Student: How can an antibody Fv grip a site on acylphosphatase where nonpolar side chains lie among charges of both signs, beside strand backbone that needs hydrogen-bond partners?

The target is: MMLEMRLTIHGRVQGVGYRYSILNHLEQNQIMVRGYVKNKPNGTVEIVGQGDVEALKDLRRFAVAGSSRSEVREIEETYLEIGEYTFDSFSIDY

The starting design is: VH: EVKLVESGGGLVKPGGSLKLSCAASGFSIEYSWMSWVRQTADKRLEWVASIFFDWYIKYSGSVKGRFTISRDIARNILYLQMSSLRSEDTAMYYCARRNLKEQYFDHWGQGTLVTVSS VL: DVVVTQTPLSLPVSLGDQASISCRSSEVSPNHDGNRLFEWYLQKPGQSPKLLIYKESERGPGVPDRFSGSGSGTDFTLKISRVEAEDLGVYYCFDGTHSPGKFGGGTKLEIK

In silico complex, binder last:
Amino acid sequence: MMLEMRLTIHGRVQGVGYRYSILNHLEQNQIMVRGYVKNKPNGTVEIVGQGDVEALKDLRRFAVAGSSRSEVREIEETYLEIGEYTFDSFSIDY
Amino acid sequence: EVKLVESGGGLVKPGGSLKLSCAASGFSIEYSWMSWVRQTADKRLEWVASIFFDWYIKYSGSVKGRFTISRDIARNILYLQMSSLRSEDTAMYYCARRNLKEQYFDHWGQGTLVTVSS
Amino acid sequence: DVVVTQTPLSLPVSLGDQASISCRSSEVSPNHDGNRLFEWYLQKPGQSPKLLIYKESERGPGVPDRFSGSGSGTDFTLKISRVEAEDLGVYYCFDGTHSPGKFGGGTKLEIK
Repeated sequence: MMLEMRLTIHGRVQGVGYRYSILNHLEQNQIMVRGYVKNKPNGTVEIVGQGDVEALKDLRRFAVAGSSRSEVREIEETYLEIGEYTFDSFSIDY
Repeated sequence: EVKLVESGGGLVKPGGSLKLSCAASGFSIEYSWMSWVRQTADKRLEWVASIFFDWYIKYSGSVKGRFTISRDIARNILYLQMSSLRSEDTAMYYCARRNLKEQYFDHWGQGTLVTVSS
Repeated sequence: DVVVTQTPLSLPVSLGDQASISCRSSEVSPNHDGNRLFEWYLQKPGQSPKLLIYKESERGPGVPDRFSGSGSGTDFTLKISRVEAEDLGVYYCFDGTHSPGKFGGGTKLEIK
């Protein structure tokens, strides 16, 4: 089953290394997720992840825990089943 | 053929508890977006609880803290544990599956009646 | 709080009439693919609800083309071009933007 997970991360999550910590976690632990992590103008961080259930479960767990300099206060999340991947890799979207 | 069959409804006094079951067949509930939707005597519908994955669980404000949605994947059964029941919880309780791809309720059971009365 | 208002509560018609049912949702918004999760269901007497329209205007499987849905801003409309006897029952709109989503209060379509 291929899924797309979209997270909106609320809290002190911009300007604190949060996006880089997400990318580094996925790379260092070989978590097979495609998509992006992006700062939004309203102060939130958006994460889009495409992968299997276990990869997305790991990404979600790490995203909620946050980095050492961040504070995640709440998340919004949506999921849908997809027929194909639309990203080739996982990247920071500036 | 997708089929959902609810059971466990009945008469219960205020403050009591009841556990509803929904037996699913024709698909696995493991990766399915399963929900409980209730209908009161005035025909109003309320989405009361949903679960998919073992960690994505949501409740309406009217039942949060009193109801627990859960599942037994091996038996393919969805549950609703209801506690601290009130007269306003009197309703027909439907088990429903929400389509993950197209994003609508694509299958409903026939419902099980819960009556909360002295 | 999300509020979904559905009108009218009762809609008496003759067979062959055109019918129109309205909903307004205070907090509907597009999801990430640009679609709004706004749906219409029909519950016939003694039955469970069944899908008519999803994503504002898409007909569900097996739904006749006399049913159409549209939306603009916070306002949503279901139209039936020619009412047939099998169309009688209670209609519900549904805003699926949030979890849990919200149903409208229902519209009973009945014979004059």

Tutor: It has to replace the water it displaces with suitable contacts. All structures and binding effects here are computed, not measured, and may be mistaken. HC and LC mark the binder's heavy and light chains, each numbered sequentially; unprefixed residues are the target's. The parent is the best design so far.

Student: HC D54 forms a salt bridge with K57, and HC L100 a backbone-to-backbone hydrogen bond with E81. If we make HC D54→H + HC L100→I, do we lose predicted affinity?

Tutor: Yes, it falls sharply, and the parent stays. The mutant has no reliable placement on the target. Histidine removes the negative charge facing K57, and isoleucine's branching may disturb the backbone bond, but either edit could be responsible.

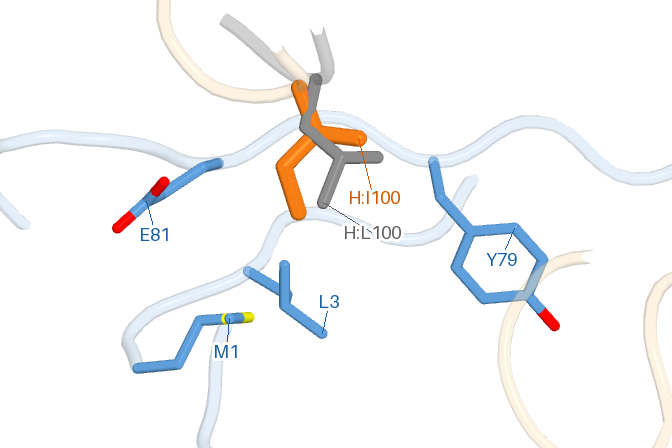
HC L100→I near M1, L3, Y79 and E81, with the old side chain gray, the new one orange and target residues blue. In every panel, a dashed line is a polar contact in that particular model; the text follows the consensus of the predictions, so the two can differ.

Student: LC H32 hydrogen-bonds to E4 and R6 and rests against R6 and L80. Is HC D54→W + HC L100→S + LC H32→E positive, negative or null for predicted affinity?

Tutor: Strongly negative, most likely. No convincing complex emerges. The acid facing K57 is again missing, and the new glutamate may repel E4.

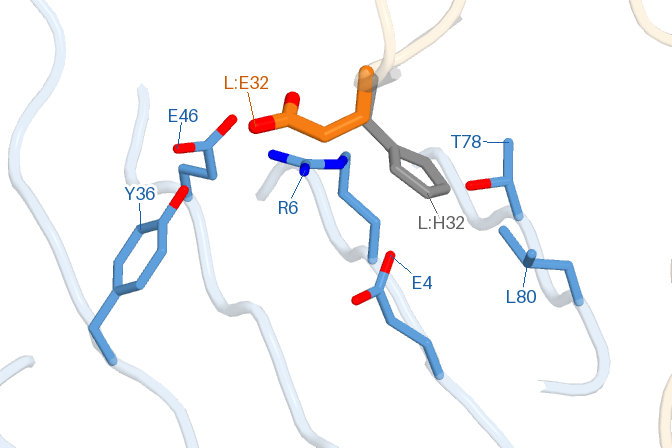
LC H32→E laid onto the parent's pose, near E4, R6 and L80.

Student: HC W55 lies against K57, R60 and Y79. How would HC W55→Y + HC L100→N change engagement with the target?

Tutor: It greatly weakens predicted engagement, leaving the new contacts uncertain. Tyrosine offers less surface to those long basic side chains, while asparagine may unsettle the loop that meets E81.

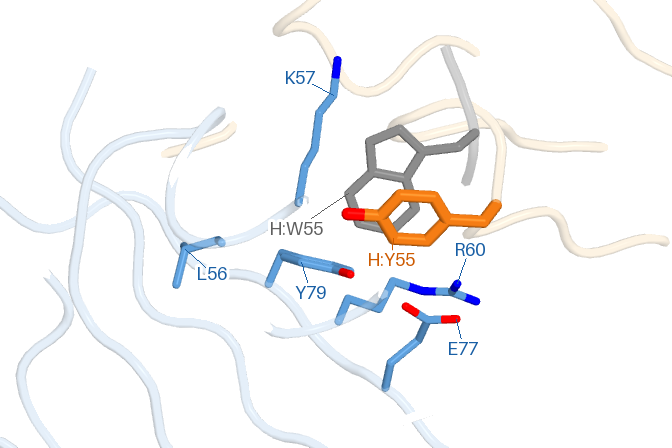
HC W55→Y beside K57, R60 and Y79.

Student: HC Q103 hydrogen-bonds to the Y79 backbone and touches L80. If HC W55→E + HC Q103→F were built, would it beat the parent?

Tutor: Probably not; it is predicted to fall far short, without a clear binding position. Phenylalanine's side chain cannot make glutamine's hydrogen bond, and an acid may substitute poorly for a broad ring, even near positive charges.

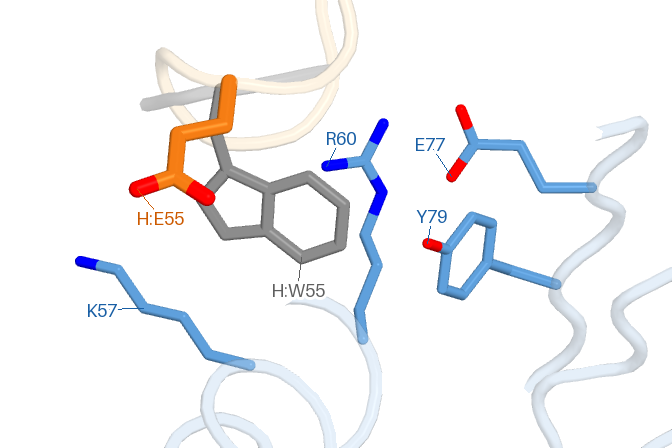
HC W55→E laid onto the parent's pose, near K57, R60 and Y79.

Student: What consequence does LC N31→F + LC H98→Q + LC P100→R have for binding? None of the old residues touches the target consistently.

Tutor: Predicted binding becomes stronger, and this mutant becomes the parent. LC F31 covers T78 and L80, while LC Q98 touches T78 and hydrogen-bonds to the Y79 backbone. LC R100 finds no lasting partner. Extending both nonpolar and polar contact along this strand plausibly helps, though no single edit can take the credit.

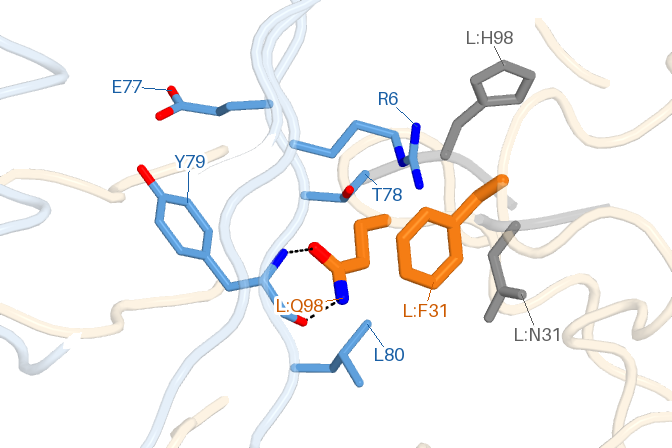
LC H98→Q and LC N31→F near T78, Y79 and L80, with the old binder laid onto the new pose.

Student: HC Y31 touches M1 and V53, HC F53 touches L3 and V53, and HC Y56 touches E77 and Y79. With HC Y31→W + HC F53→I + HC Y56→R, do we lose predicted affinity?

Tutor: Yes, it drops steeply, and the mutant cannot be placed with confidence. Changing three aromatic contacts together may spoil the fit, and arginine could be unwelcome near R60.

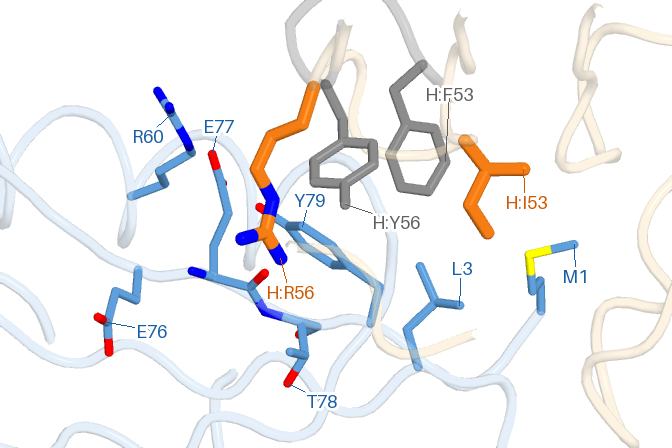
HC Y56→R and HC F53→I laid onto the parent's pose, near L3, R60, E77 and Y79.

Student: HC F52 leans on Y79, whose backbone bonds to HC Q103. How do you rate HC F52→Y + HC Q103→K for predicted affinity?

Tutor: Very negative, most likely. Lysine keeps the backbone bond, but HC Y52 loses steady contact. Elsewhere, the K57 salt bridge, the E81 backbone bond and HC W55's packing against Y79 disappear. HC F53 gains contact with Y79 and HC Y56 a bond to the E77 backbone, apparently too little compensation. The added hydroxyl or charge may disturb the surrounding fit.

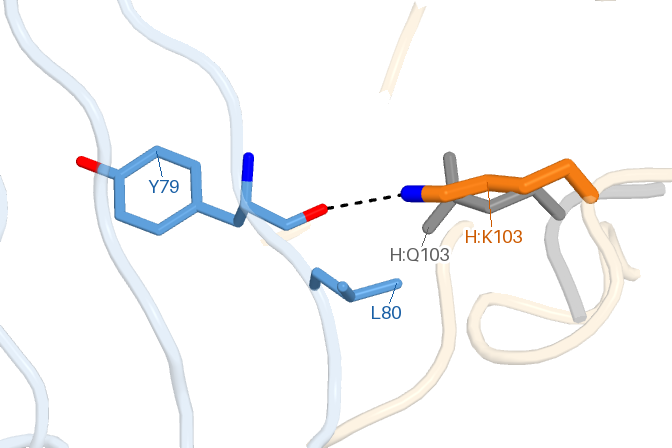
HC Q103→K beside Y79 and L80.

Student: HC F53 sits against L3 and V53, while HC K101 only grazes E81. How would HC F53→V + HC K101→R change engagement?

Tutor: It strengthens predicted engagement, so both edits carry forward. HC R101 settles against E81, perhaps because its broad, positive head group suits that acid. Yet HC V53 makes no consistent contact, and the K57 salt bridge and HC W55's packing against Y79 drop out. The contacts explain this gain only partly.

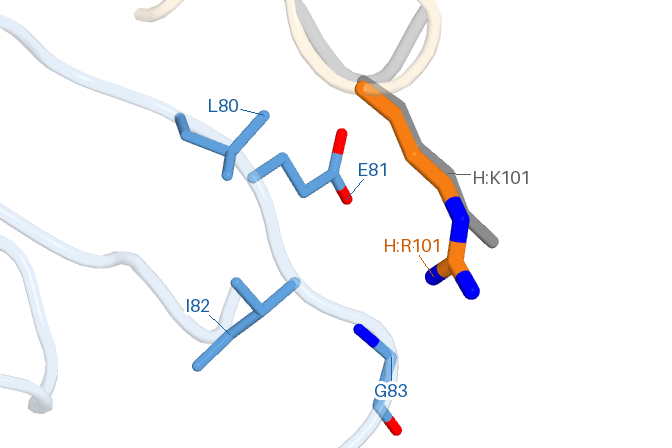
HC K101→R near L80, E81, I82 and G83.

Student: HC F52 now touches L3 and Y79. HC W55 lies along K57 and R60 and hydrogen-bonds to Y79, while HC Q103 meets L80 and the Y79 backbone. Would HC F52→W + HC W55→H + HC Q103→F beat the parent?

Tutor: Probably not; predicted binding is far weaker, with no trustworthy arrangement. All three edits alter partners of Y79, so crowding, reduced ring surface and a missing hydrogen bond are all candidates.

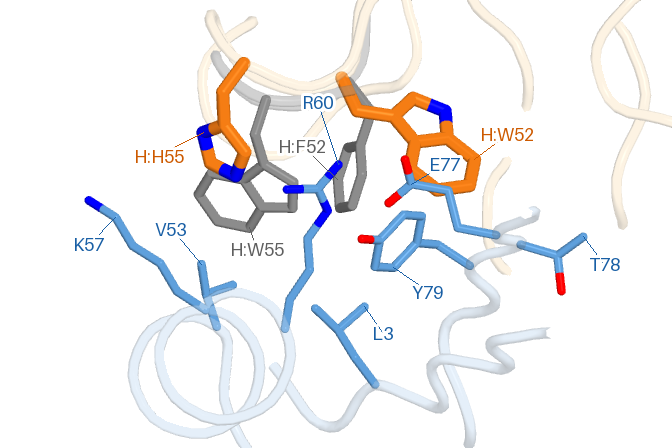
HC W55→H and HC F52→W laid onto the parent's pose, near L3, K57, R60 and Y79.

Student: What does HC K58→H + LC N35→E do to binding? Neither old residue has a regular partner on the target.

Tutor: Binding is predicted to strengthen, making this the parent. HC H58 just brushes E77, and LC E35 holds no contact. The gains lie elsewhere: HC R101 forms a salt bridge with E81, and LC F31 settles back against T78 and L80. The benefit therefore seems indirect, and cannot be assigned to either edit.

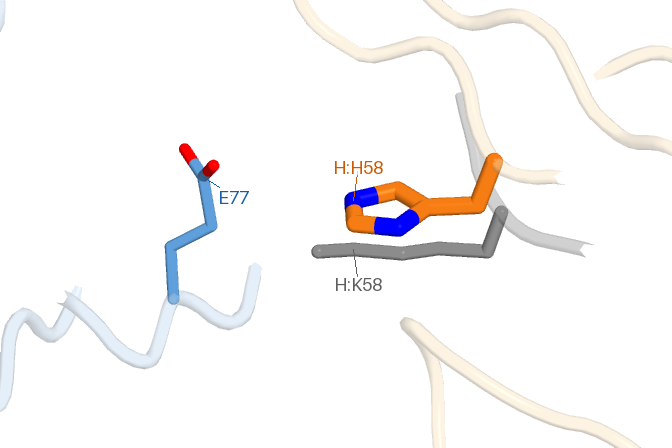
HC K58→H beside E77.

Student: HC Y56 touches E77 and Y79. LC H32 now nestles among E4, R6, T78, Y79 and L80, hydrogen-bonding with the first three. If we make HC Y56→L + LC H32→S, do we lose predicted affinity?

Tutor: No, it is roughly kept, though the parent stays. The binder shifts: HC L56 meets R60 and Y79, LC S32 hydrogen-bonds to E46, and HC H58 to E77. HC F52 trades Y79 for M1, HC W55 loses its bond to Y79, and LC F31 leaves L80. The new contacts may offset the losses.

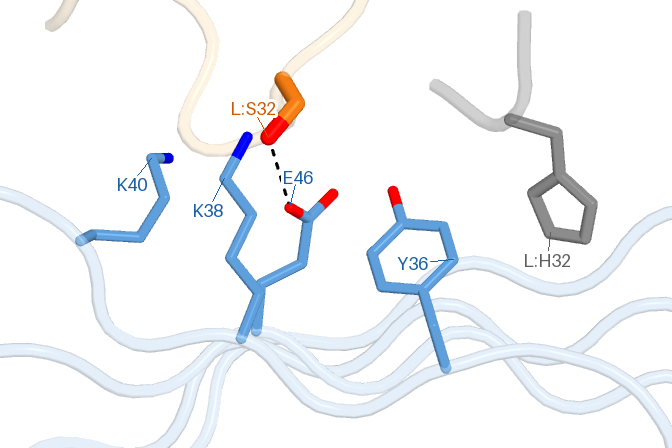
LC H32→S near Y36, K38, K40 and E46, with the old binder laid onto the new pose.

Student: LC L37 has no stable contact with the target. Rate HC Y56→L + LC L37→F as positive, negative or null for predicted affinity.

Tutor: Heavily negative, most likely. HC L56 keeps only Y79, and LC F37 adds no contact. HC H58 bonds to E77 and HC Q103 reaches L80, but HC F52 leaves Y79, HC W55 loses its bond there, and LC F31 leaves L80. The previous mutant shares those losses, so its E46 bonds may matter, or LC F37 may carry its own cost.

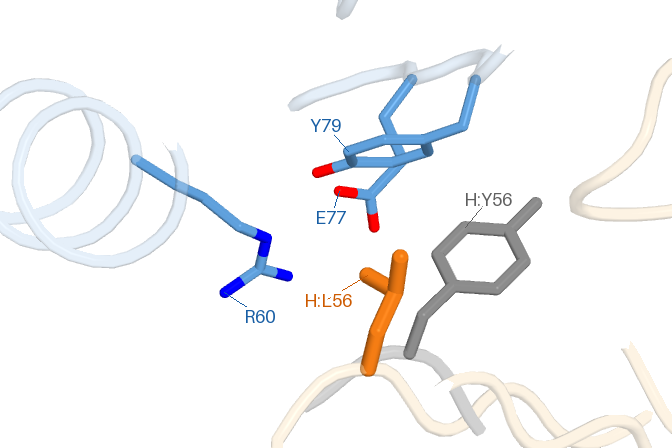
HC Y56→L beside R60, E77 and Y79.

Student: LC F31 covers T78 and L80, next to LC H32's hydrogen-bond network. How would LC F31→V + LC H32→A change engagement?

Tutor: It weakens modelled engagement greatly. LC V31 loses hold of the target, LC A32 merely skims E46, and LC Q98 loses its bond to the Y79 backbone. These small nonpolar side chains probably replace neither the rings' surface nor histidine's hydrogen bonds.

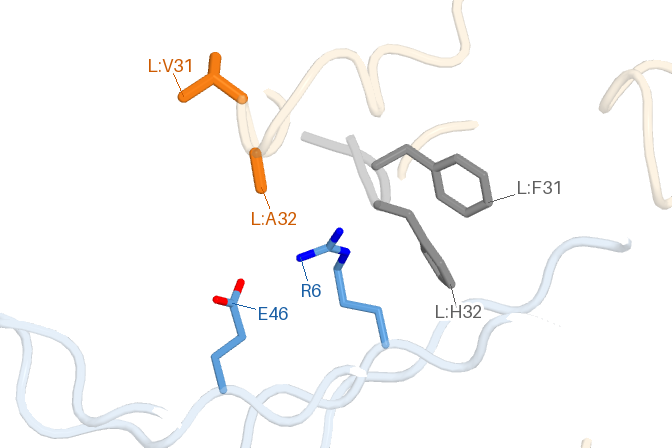
LC H32→A and LC F31→V near R6 and E46, with the old binder laid onto the new pose.

Student: HC W55 now spans V53, K57, R60 and Y79, whereas LC D33 has no persistent contact. If built, would HC W55→S + LC D33→F beat the parent?

Tutor: Probably not; it is expected to fall far short, and its placement is uncertain. Serine cannot bridge helix and strand as tryptophan does, which is a likely cause, although the LC edit may contribute.

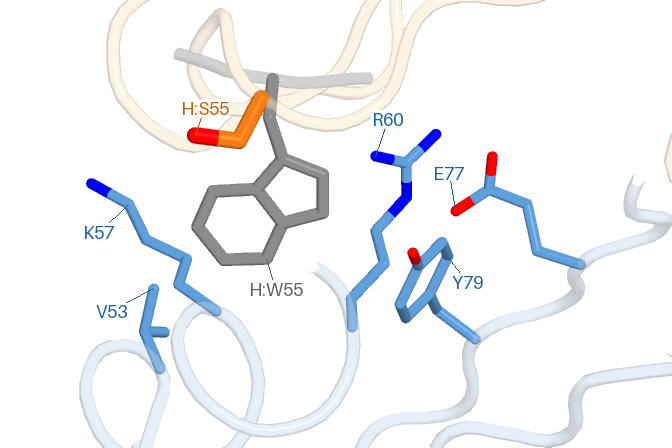
HC W55→S among V53, K57, R60 and Y79.

Student: HC Y56 still meets E77 and Y79, and HC L100 pairs with the E81 backbone. What consequence does HC Y56→L + HC L100→G have?

Tutor: Computed binding becomes much weaker, with no dependable structure to inspect. Glycine can make the same backbone bond in principle, but its flexibility may loosen the loop, on top of any cost of losing tyrosine.

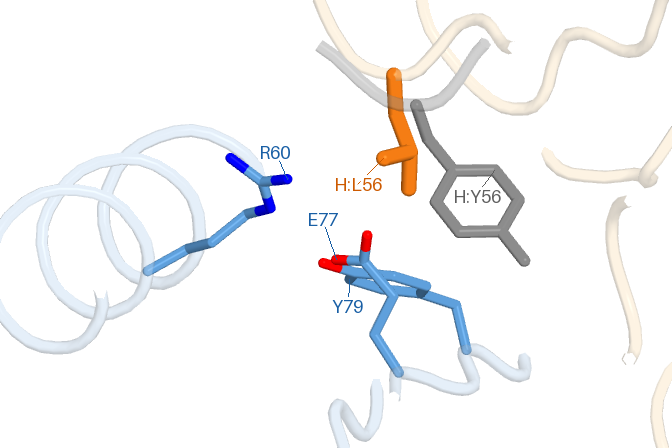
HC Y56→L near R60, E77 and Y79.

Student: LC T97, like LC L37, lacks a steady partner on the target. If we make HC Y56→L + LC L37→F + LC T97→I, do we lose predicted affinity?

Tutor: Yes, it falls, and the parent stays. The binder shifts and LC I97 touches T78; otherwise the contacts change as with HC Y56→L + LC L37→F. The loss is smaller than for that pair, suggesting that isoleucine recovers some ground through nonpolar contact.

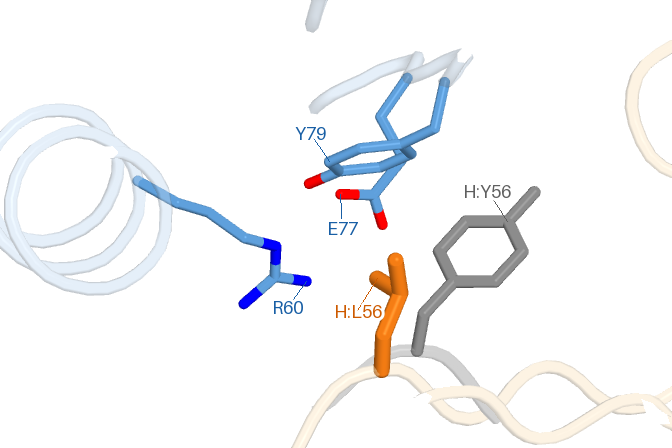
HC Y56→L with R60, E77 and Y79.

Student: Which design comes out best overall?

Tutor: The one carrying HC F53→V + HC K58→H + HC K101→R + LC N31→F + LC N35→E + LC H98→Q + LC P100→R. It is predicted to bind far better than the start. Its interface is confidently modelled, with the K57 salt bridge present and HC V53 touching the target's V53.

Its sequence is: VH: EVKLVESGGGLVKPGGSLKLSCAASGFSIEYSWMSWVRQTADKRLEWVASIFVDWYIHYSGSVKGRFTISRDIARNILYLQMSSLRSEDTAMYYCARRNLREQYFDHWGQGTLVTVSS VL: DVVVTQTPLSLPVSLGDQASISCRSSEVSPFHDGERLFEWYLQKPGQSPKLLIYKESERGPGVPDRFSGSGSGTDFTLKISRVEAEDLGVYYCFDGTQSRGKFGGGTKLEIK

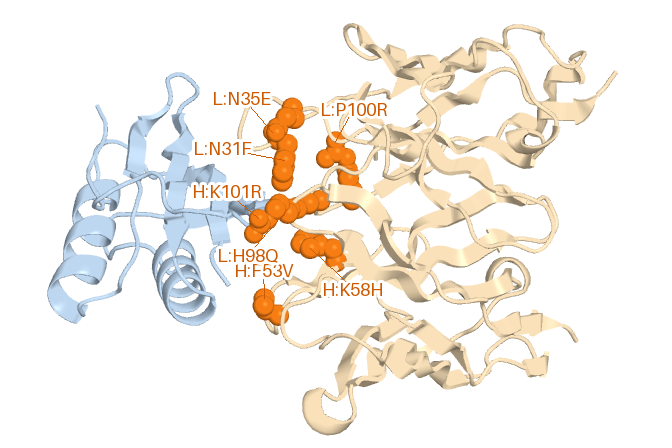
The whole final complex, with the target pale blue, the binder pale orange and side chains that differ from the start as orange spheres.

Student: So what does this target want from a binder?

Tutor: The predictions favor a grip along the strand from E77 to E81. Glutamines at HC 103 and LC 98 hydrogen-bond to the Y79 backbone, while HC L100 pairs with the E81 backbone. Aromatic rings at HC 33, HC 52, HC 55 and HC 56 surround Y79, with HC W55 also reaching the helix. HC Y31 covers M1 and V53, and LC F31 covers T78 and L80.

They also favor matched charges, HC D54 opposite K57 and HC R101 opposite E81, and a hydrogen-bonding side chain at LC 32. HC 53 need not be aromatic. They argue against shrinking HC W55, replacing HC F52, HC L100 or HC Q103, or stripping both rings from LC 31 and LC 32. Those edits all come in combinations, so each warning about a single position remains an inference.